Interviewer: What chemical problem does this site pose for a binder?

Designer: It is a mixed surface. Strands present acidic side chains beside aromatic and greasy ones, and nearby loops expose backbone polar groups. A binder has to answer negative charge, cover rings and satisfy polar groups, all on one small face.

Interviewer: The target is a DUF6908 domain-containing protein from Sphingobacteriaceae, and the binder is a 76-residue minibinder. Here are the sequences at the start.
Target: MRTLNKESTEMFCLLIEKLNGKQHLKIENEPFMPLVIEKIGEAYDGEALLFSLCHYYKQNGDLMQDPEVCFVFIDGRTGDSSGYEHVQIIPYSFEQANLGIYQVSITFYCGVVEHCDEQMQNDHTVFAEGWLKNILAQGFIQA
Starting binder: MSEELRRQLIRLLHELIHEVRKARRAGKTSVTFEGEFYVDGERRGLSDTFTSDLSKPLRELDLEKRFREVFERAAR

Predicted complex (target, then binder):
């Protein structure tokens, strides 16, 4: 399983801080599509949290993912919120609604990882790193 | 449960989780899920309605337990 690089990990942690313990946050940042971050579950008895990050656009009144990536979030920080080297973030799914694409690189069963498609999971991590860099450059953290 | 049945259960479970998440985003408290799988080369179908409380996060382990019961009945 490939984790996010340092820069992307810091970026994602800032989004989690912006979520501020809530289950859902929509970030408006014109002219870009709104960005939604959502807590969607947990694994390993709560040691890992599951989040989705999604850009939406509207098509005929329906919300369409463009894209959505889901992440495993393991926060090993012990009192130092800037100790990002202790945070592990693992992308595990990708959806692009206008292309009809939905991919799951990590499956869970009985609250733990069941299977990992190593190549697909690596591709999900590479995509997420580029996407998070764009999210930062577009000003979503300040928005 | 055979390894082949287990793989099909897990595949359908993740499809169900995806559909439930989409339904919740649309403000729906229920979704009817249909799935197909194979037992010894014979095609089987399942269909059931899954509900969720929109005021709480989705609990995937609870959904997994309910789906396992539905799947095992359909596999008999």
């Amino acid at each position: 399983m490939r984790t996010l690089n340092k820069e992307s990990t810091e970026m994602f942690c800032l989004l989690i801080e912006k979520l501020n313990g809530k289950q859902h946050l929509k970030i408006e940042n014109e002219p870009f599509m709104p960005l939604v971050i959502e807590k969607i579950g947990e694994a390993y008895d709560g040691e890992a949290l599951l989040f989705s990050l999604c850009h939406y656009y509207k098509q005929n009144g329906d919300l369409m993912q463009d894209p959505e990536v889901c992440f495993v979030f393991i926060d090993g920080r012990t009192g130092d919120s800037s100790g990002y080297e202790h945070v592990q973030i693992i992308p595990y799914s990708f959806e692009q609604a206008n292309l009809g694409i939905y991919q799951v690189s990590i499956t869970f069963y009985c609250g733990v990882v069941e299977h990992c498609d190593e190549q697909m999971q690596n591709d999900h991590t590479v995509f997420a790193e580029g996407w998070l860099k764009n999210i930062l450059a577009q000003g979503f953290i300040q928005a | 449960m055979s390894e082949e049945l287990r793989r099909q259960l897990i595949r359908l479970l993740h499809e169900l989780i995806h559909e439930v998440r989409k339904a919740r985003r649309a403000g729906k408290t229920s979704v009817t899920f249909e799935g197909e799988f194979y037992v010894d080369g014979e095609r089987r179908g399942l269909s059931d309605t899954f509900t969720s409380d929109l005021s709480k996060p989705l609990r995937e382990l609870d959904l997994e337990k309910r789906f396992r019961e539905v799947f095992e009945r359909a596999a008999r």

Designer: One caution first: nobody has made or assayed any binder discussed here, and both the structures and the binding effects are computed. In the starting model, the binder's helix 1 supplies most of the contacts, while helix 2 and the loop before it supply the rest.

Interviewer: Trial 1 changes the binder's Arg21, on helix 1, to Tyr. How does it fare?

Designer: The Arg21 to Tyr mutation is predicted to destabilize the complex severely, so the starting design remains the working design. Arg21 lies against target Ile40 and forms a salt bridge with target Glu68. With Tyr, the model gives no dependable placement, so its contacts can't be read. A likely reason is that Tyr brings no positive charge to meet Glu68.

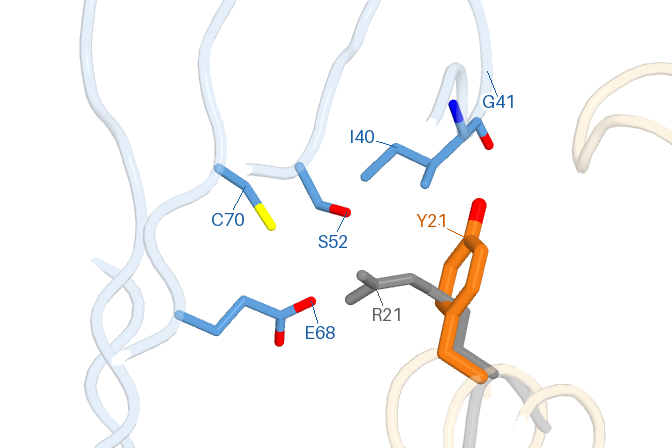
Arg21 to Tyr, with the old side chain in gray, the new one in orange and target residues, including Ile40 and Glu68, in blue. In every panel, a dashed line is a polar contact in that particular model; the description keeps to bonds found in a majority of the models.

Interviewer: Trial 2 stays on helix 1 and turns His18 into Leu. Does a greasier side chain suit that spot?

Designer: Not according to the model: the mutation underperforms the working design in silico by a wide margin and is dropped. His18 hydrogen-bonds to target Glu95 and rests against target Tyr102. The Leu version has no reliable pose. Leu could still offer bulk to Tyr102, but it can't hydrogen-bond to Glu95, which may be what hurts.

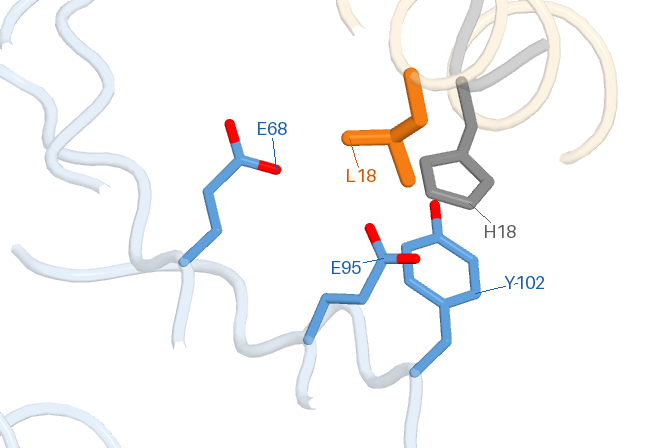
His18 to Leu, shown near target residues Glu68, Glu95 and Tyr102.

Interviewer: Trial 3 moves to helix 2, where Arg68 becomes Leu. What is the effect?

Designer: Practically none; predicted binding stays level, and the working design is kept. Arg68 hydrogen-bonds to target Tyr109, whereas Leu68 only grazes that ring. The hydrogen bond is lost at no visible cost, which suggests that it contributes little here.

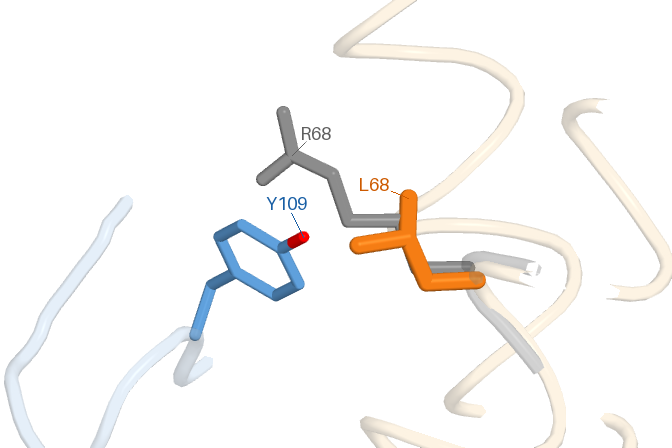
Arg68 to Leu, shown beside target Tyr109.

Interviewer: In trial 4, Arg25, near the end of helix 1, becomes Lys. The charge is kept, so does the binding hold?

Designer: Not fully. Arg25 to Lys is expected to be a weaker binder, and the working design stands. Arg25 forms salt bridges with target Glu38 and Glu68 and a hydrogen bond to target Tyr56; Lys25 keeps only the bridge to Glu68. The binder's His14 also loses its packing on target Phe108. Lys has a smaller charged group than Arg, which may explain why it holds fewer partners at once.

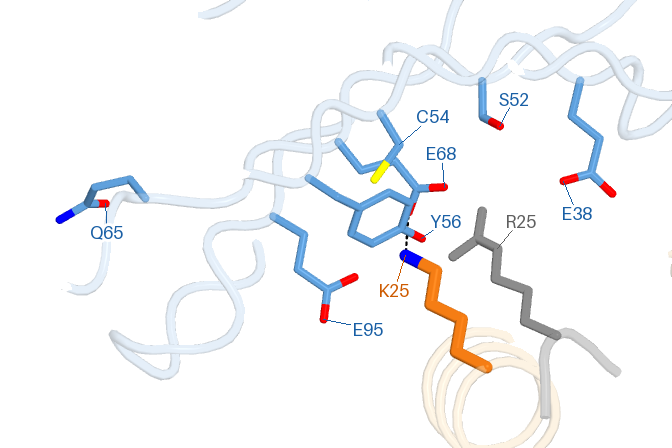
Arg25 to Lys, shown among target residues including Glu38, Tyr56 and Glu68.

Interviewer: Trial 5 puts a large aromatic on helix 2, Glu64 to Trp. What does the prediction say?

Designer: It is predicted to destabilize the complex strongly, and the mutation is not carried forward. Glu64 does two jobs: it packs on target Tyr109, and its side chain hydrogen-bonds to the backbone of target Cys110. With Trp64 the model can't settle on a pose. Trp is much bulkier than Glu, so crowding is a plausible cause.

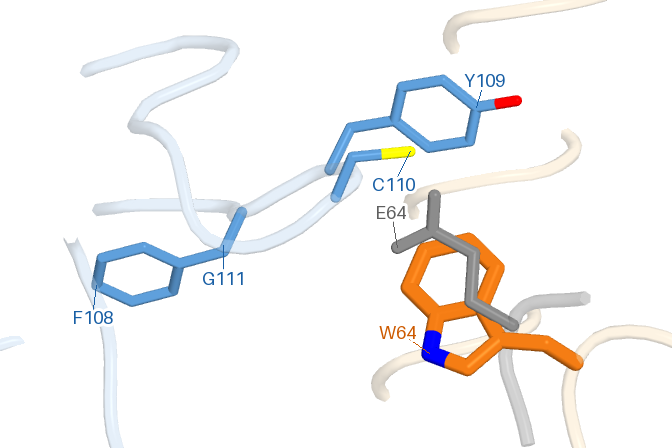
Glu64 to Trp, shown near target residues Phe108, Tyr109, Cys110 and Gly111.

Interviewer: Trial 6 trims Ile10, on helix 1, to Ala. Ile10 touches target Thr107, Tyr109 and Glu114, so what does the smaller residue do?

Designer: It outperforms the working design in silico, by a plain margin, and Ala10 is carried forward. Ala10 itself touches only Glu114, and the binder's Leu13 lets go of Tyr109. In exchange, the binder's Arg6 packs on Glu114, while Arg7 packs on target His115 and hydrogen-bonds to it. Perhaps the smaller side chain leaves room for those arginines to settle.

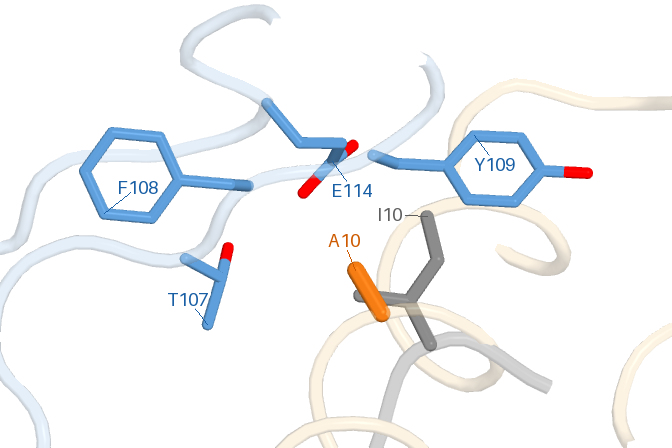
Ile10 to Ala, shown near target residues Thr107, Phe108, Tyr109 and Glu114.

Interviewer: With Ala10 in place, trial 7 changes Leu58, in the loop before helix 2, to Gln. Does polarity matter there?

Designer: Apparently not. Predicted binding is about unchanged, and the working design keeps Leu58. Leu58 has only a marginal touch on target Ile40, and Gln58 has no lasting contact with the target. With so little at stake, a neutral result is unsurprising.

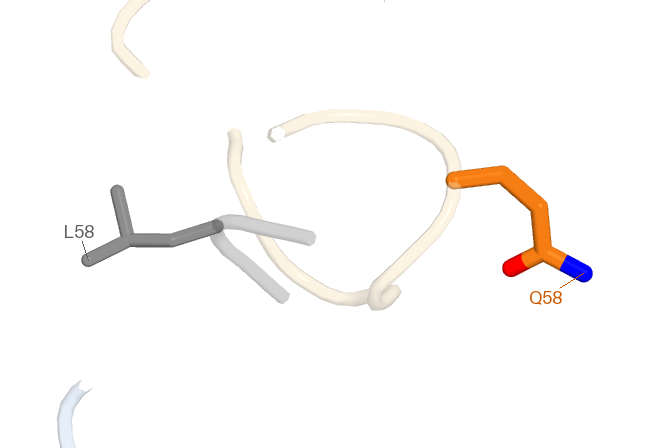
Leu58 to Gln, with no target residue close enough to be drawn.

Interviewer: Trial 8 returns to position 10 and goes the other way in size, Ala10 to Trp. What follows?

Designer: The mutation is expected to be a much weaker binder, so Ala10 stays. Ala10 sits against target Glu114, and the Trp10 model offers no pose to rely on. Bulk is the likely problem: across the three residues seen here, the prediction favors Ala over Ile and disfavors Trp.

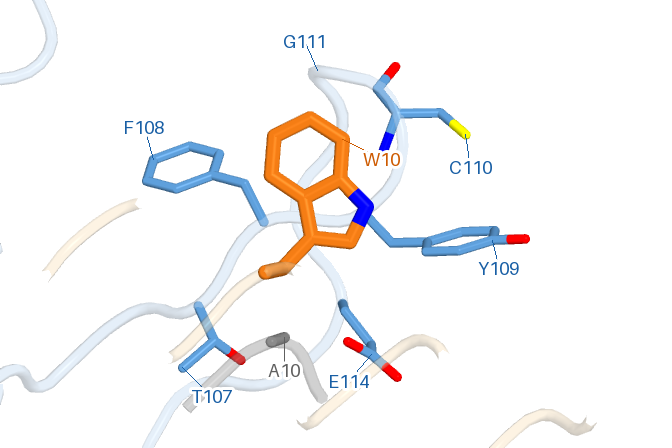
Ala10 to Trp, shown near target residues including Thr107, Tyr109 and Glu114.

Interviewer: Trial 9 repeats Arg25 to Lys, now with Ala10 present. Is the answer the same as before?

Designer: No, this time the swap is predicted to be neutral, though it isn't adopted. In this working design Arg25 packs on target Tyr56, while Lys25 forms a salt bridge with target Glu38. One contact replaces the other, and either residue supplies positive charge near acidic groups, which may be why the two come out level.

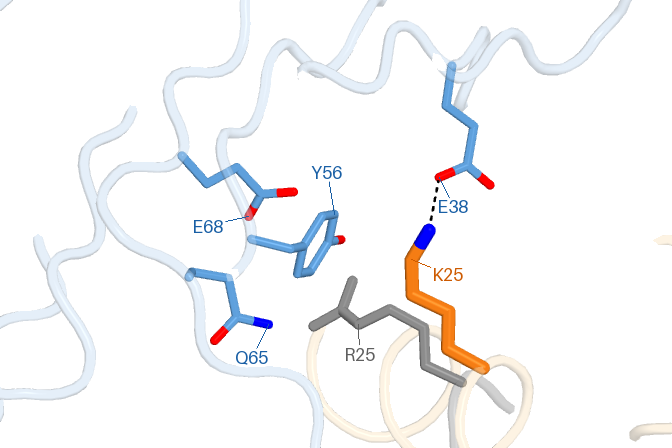
Arg25 to Lys in the Ala10 background, shown near target residues Glu38, Tyr56, Gln65 and Glu68.

Interviewer: Trial 10 changes Glu60, at the helix 2 end of the interface, to Asn. Glu60 has no steady contact with the target. Can its replacement matter?

Designer: Very much: Glu60 to Asn is predicted to stabilize the complex by a large margin, and Asn60 joins Ala10 in the working design. The Asn60 side chain hydrogen-bonds to the backbone of target Ile40. Elsewhere, the binder's Arg7 gains a salt bridge with target Glu114, and its Pro57 packs on target Gln23. The compact, uncharged amide probably suits the exposed backbone better than a carboxylate does.

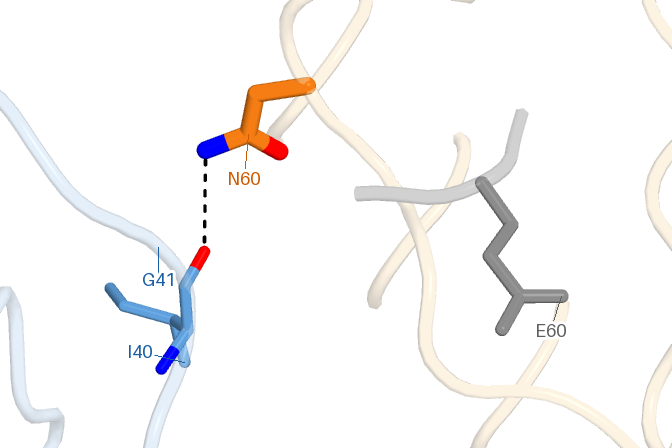
Glu60 to Asn, shown beside target residues Ile40 and Gly41.

Interviewer: Trial 11 shortens Leu61, the next residue on helix 2, to Ala. Is that side chain needed?

Designer: The predictions barely register its loss. Binding comes out about equal, and Leu61 is retained. In the working design it only brushes target Gly111, and Ala61 has no steady contact. There is little greasy contact to lose.

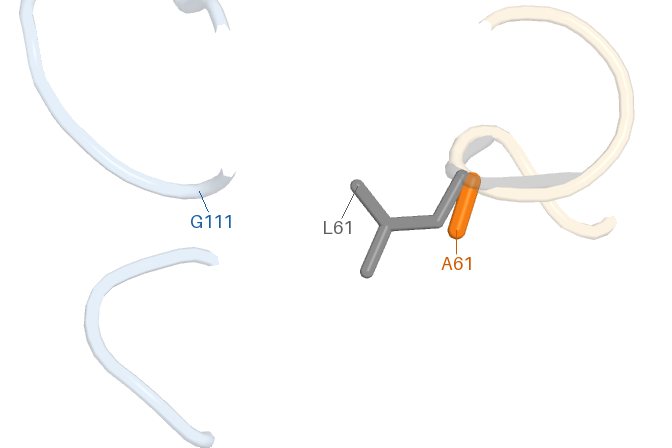
Leu61 to Ala, shown near target Gly111.

Interviewer: Trial 12 replaces His14, in the middle of helix 1, with Glu. What happens?

Designer: The Glu14 version falls far behind the working design in silico and is rejected. His14 packs on target Thr107 and Phe108, and its side chain hydrogen-bonds to the backbone of Phe108. No trustworthy pose emerges with Glu. Losing the aromatic ring beside Phe108 is one plausible reason.

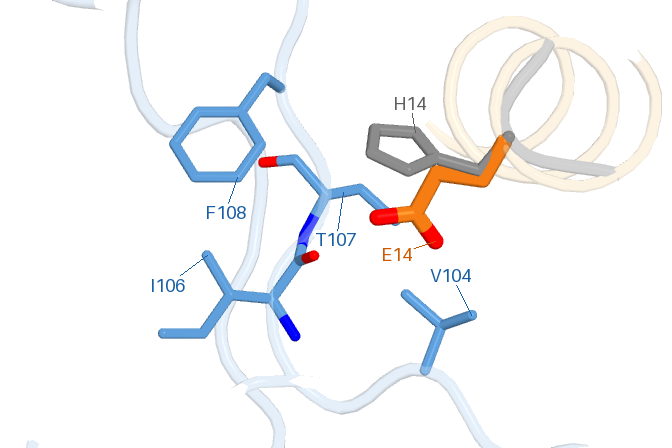
His14 to Glu, shown near target residues Val104, Ile106, Thr107 and Phe108.

Interviewer: Trial 13 turns to Phe50, on the binder's strand 2 and away from the target. What does Ile do there?

Designer: Phe50 to Ile is expected to be a weaker binder, so Phe50 stays. Neither residue has a steady contact with the target. The one recorded loss is Pro57 packing on target Gln23, and that alone doesn't account for the result.

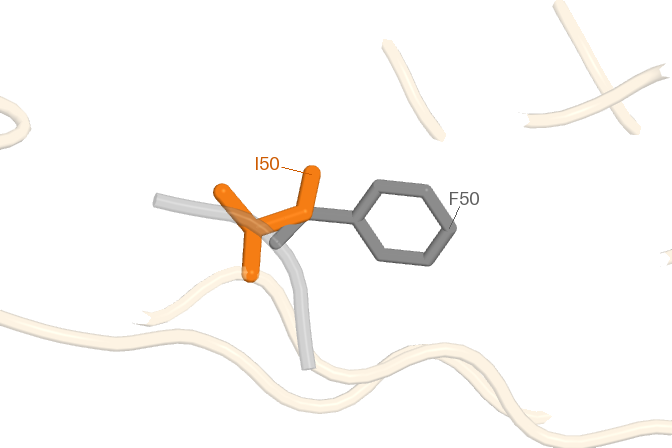
Phe50 to Ile, with no target residue close enough to be drawn.

Interviewer: In trial 14, Arg11 on helix 1 becomes Ala. Does removing a positive charge show up?

Designer: Hardly. The complex is predicted to be about as stable as before, and the working design is unchanged. Arg11 makes no steady target contact, and Ala11 just skims target Thr107. This charge seems to have no close partner to lose.

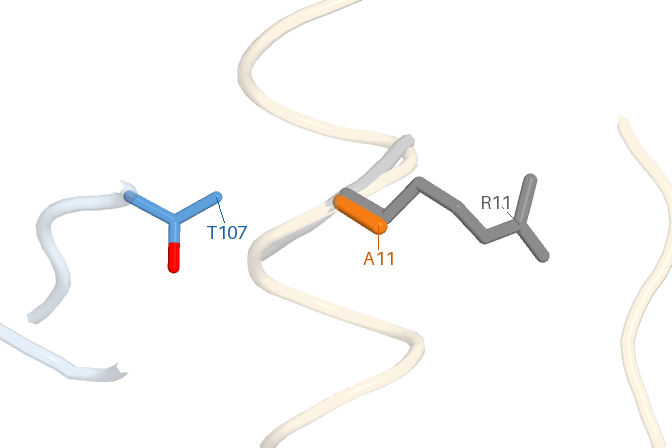
Arg11 to Ala, shown near target Thr107.

Interviewer: Trial 15 swaps Leu9, which packs on target Tyr109, for Phe. Does ring against ring do better?

Designer: It underperforms in silico, and Leu9 is kept. Phe9 still packs on Tyr109, and His14 gains packing on target Val104. Against that, Arg6 loses its salt bridge with Glu114, Asn60 its hydrogen bond to the Ile40 backbone, and Glu64 its packing on Tyr109. The larger ring may push the neighboring contacts out of place.

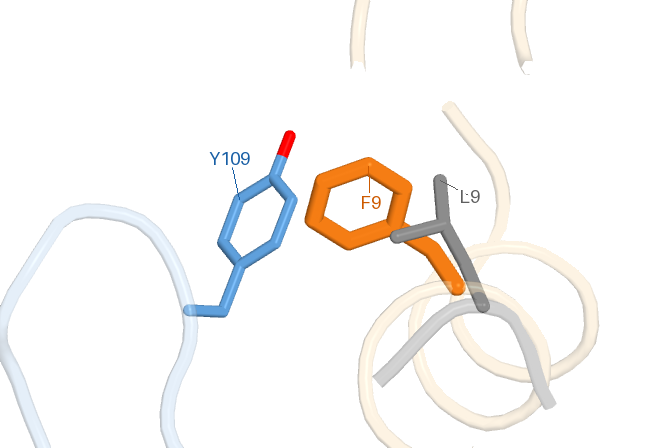
Leu9 to Phe, shown against target Tyr109.

Interviewer: Trial 16 makes the same kind of swap at Leu16, on helix 1 but without steady target contact. Is it tolerated?

Designer: The prediction says no: Leu16 to Phe is expected to be a far weaker binder and goes no further. Phe16 doesn't reach the target either, yet Arg7 loses its salt bridge with Glu114 and Pro57 its packing on Gln23. The added bulk may disturb the binder itself, though the contacts can't confirm that.

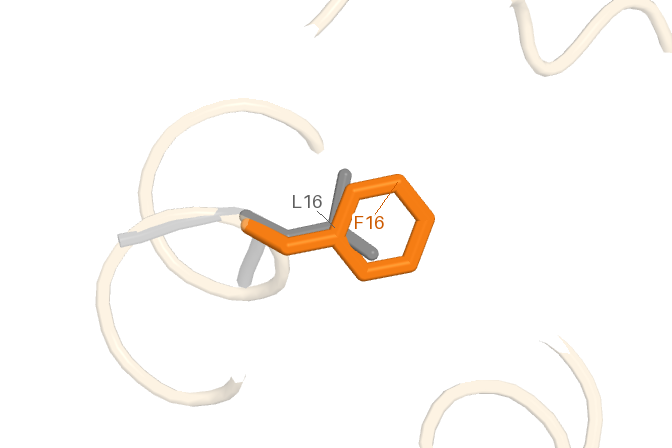
Leu16 to Phe, with no target residue close enough to be drawn.

Interviewer: Trial 17 revisits His14, this time with Arg. Can a long, positive side chain take over?

Designer: It finds new partners, but the mutation is predicted to destabilize the complex badly, and His14 remains. Arg14 hydrogen-bonds to target Tyr102 and packs on Val104, giving up Thr107, Phe108 and the Phe108 backbone. Arg7 also loses its salt bridge with Glu114. Like Glu, Arg lacks the aromatic ring of His, which may be the common thread.

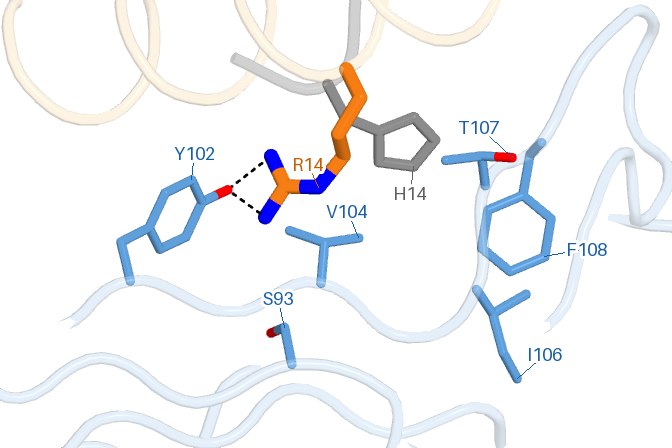
His14 to Arg, shown among target residues including Tyr102, Val104, Thr107 and Phe108.

Interviewer: Trial 18 tests Arg21 again, with Lys, so the charge survives. Is charge enough?

Designer: It doesn't seem to be. Lys21 is expected to be a much weaker binder, and Arg21 stays. In the working design Arg21 bridges to target Glu38 and Glu68, packs on Ile40 and hydrogen-bonds to Ser52. Lys21 keeps Ile40 and Glu68 but loses the other two. Its smaller charged group probably can't serve as many partners.

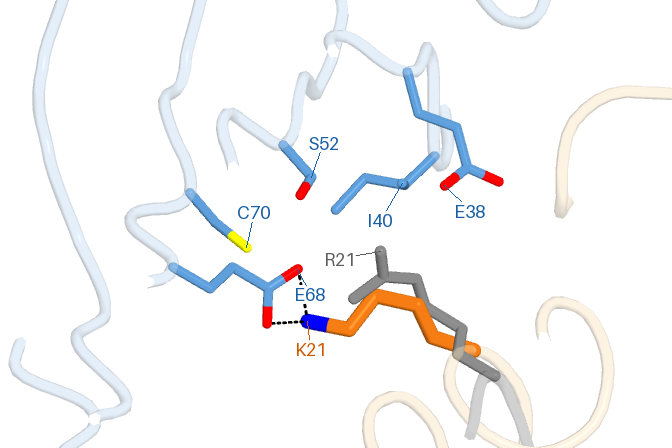
Arg21 to Lys, shown near target residues including Glu38, Ile40, Ser52 and Glu68.

Interviewer: Trial 19 changes Asp48, on strand 2, to Phe. What does that do?

Designer: It is predicted to weaken binding, and the working design keeps Asp48. Neither side chain holds a steady contact with the target, and no other contact change is recorded, so the contacts leave this result unexplained.

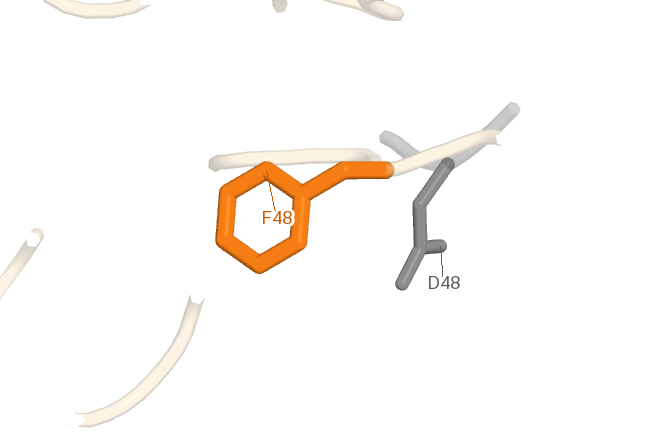
Asp48 to Phe, with no target residue close enough to be drawn.

Interviewer: Which design stands at the end?

Designer: The one from trial 10, carrying Ile10 to Ala and Glu60 to Asn. It is predicted to bind far better than the starting design.
Final binder: MSEELRRQLARLLHELIHEVRKARRAGKTSVTFEGEFYVDGERRGLSDTFTSDLSKPLRNLDLEKRFREVFERAAR

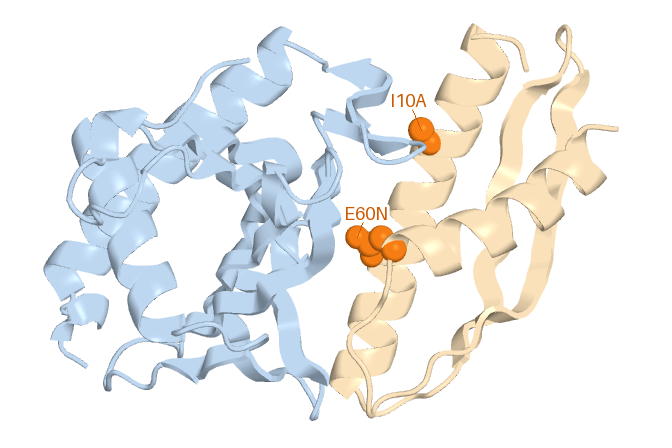
The whole final complex, with the target in pale blue, the binder in pale orange and the changed side chains, Ala10 and Asn60, as orange spheres.

Interviewer: So what does this target want from a binder?

Designer: The predictions favor a helix 1 that matches each patch with its own chemistry. Position 21 wants Arg, since both Tyr and Lys cost heavily beside Glu38 and Glu68. Position 25 also faces acidic residues; Lys there is worse in one background and neutral in another, so the preference for Arg is weaker. His suits position 14, by Thr107 and Phe108, and position 18, by Glu95 and Tyr102. Leu at position 9 covers Tyr109 better than Phe does.

Position 10 wants to be small. Arg6 and Arg7 meet Glu114 in the final model, but neither is mutated directly, so their share is unproven. On helix 2, the predictions favor Asn60 for the Ile40 backbone and Glu64 for Tyr109 and the Cys110 backbone.

Interviewer: And what should a designer avoid?

Designer: Avoid Trp at positions 10 and 64, and don't trade the polar side chains at 14, 18 and 21 for ones that merely fill space or carry charge. Don't assume that residues away from the target are free to change, either: mutations at Leu16, Phe50 and Asp48 all look harmful, for reasons the contacts don't settle. Positions 11, 58, 61 and 68 appear more forgiving, at least for the single change tried at each.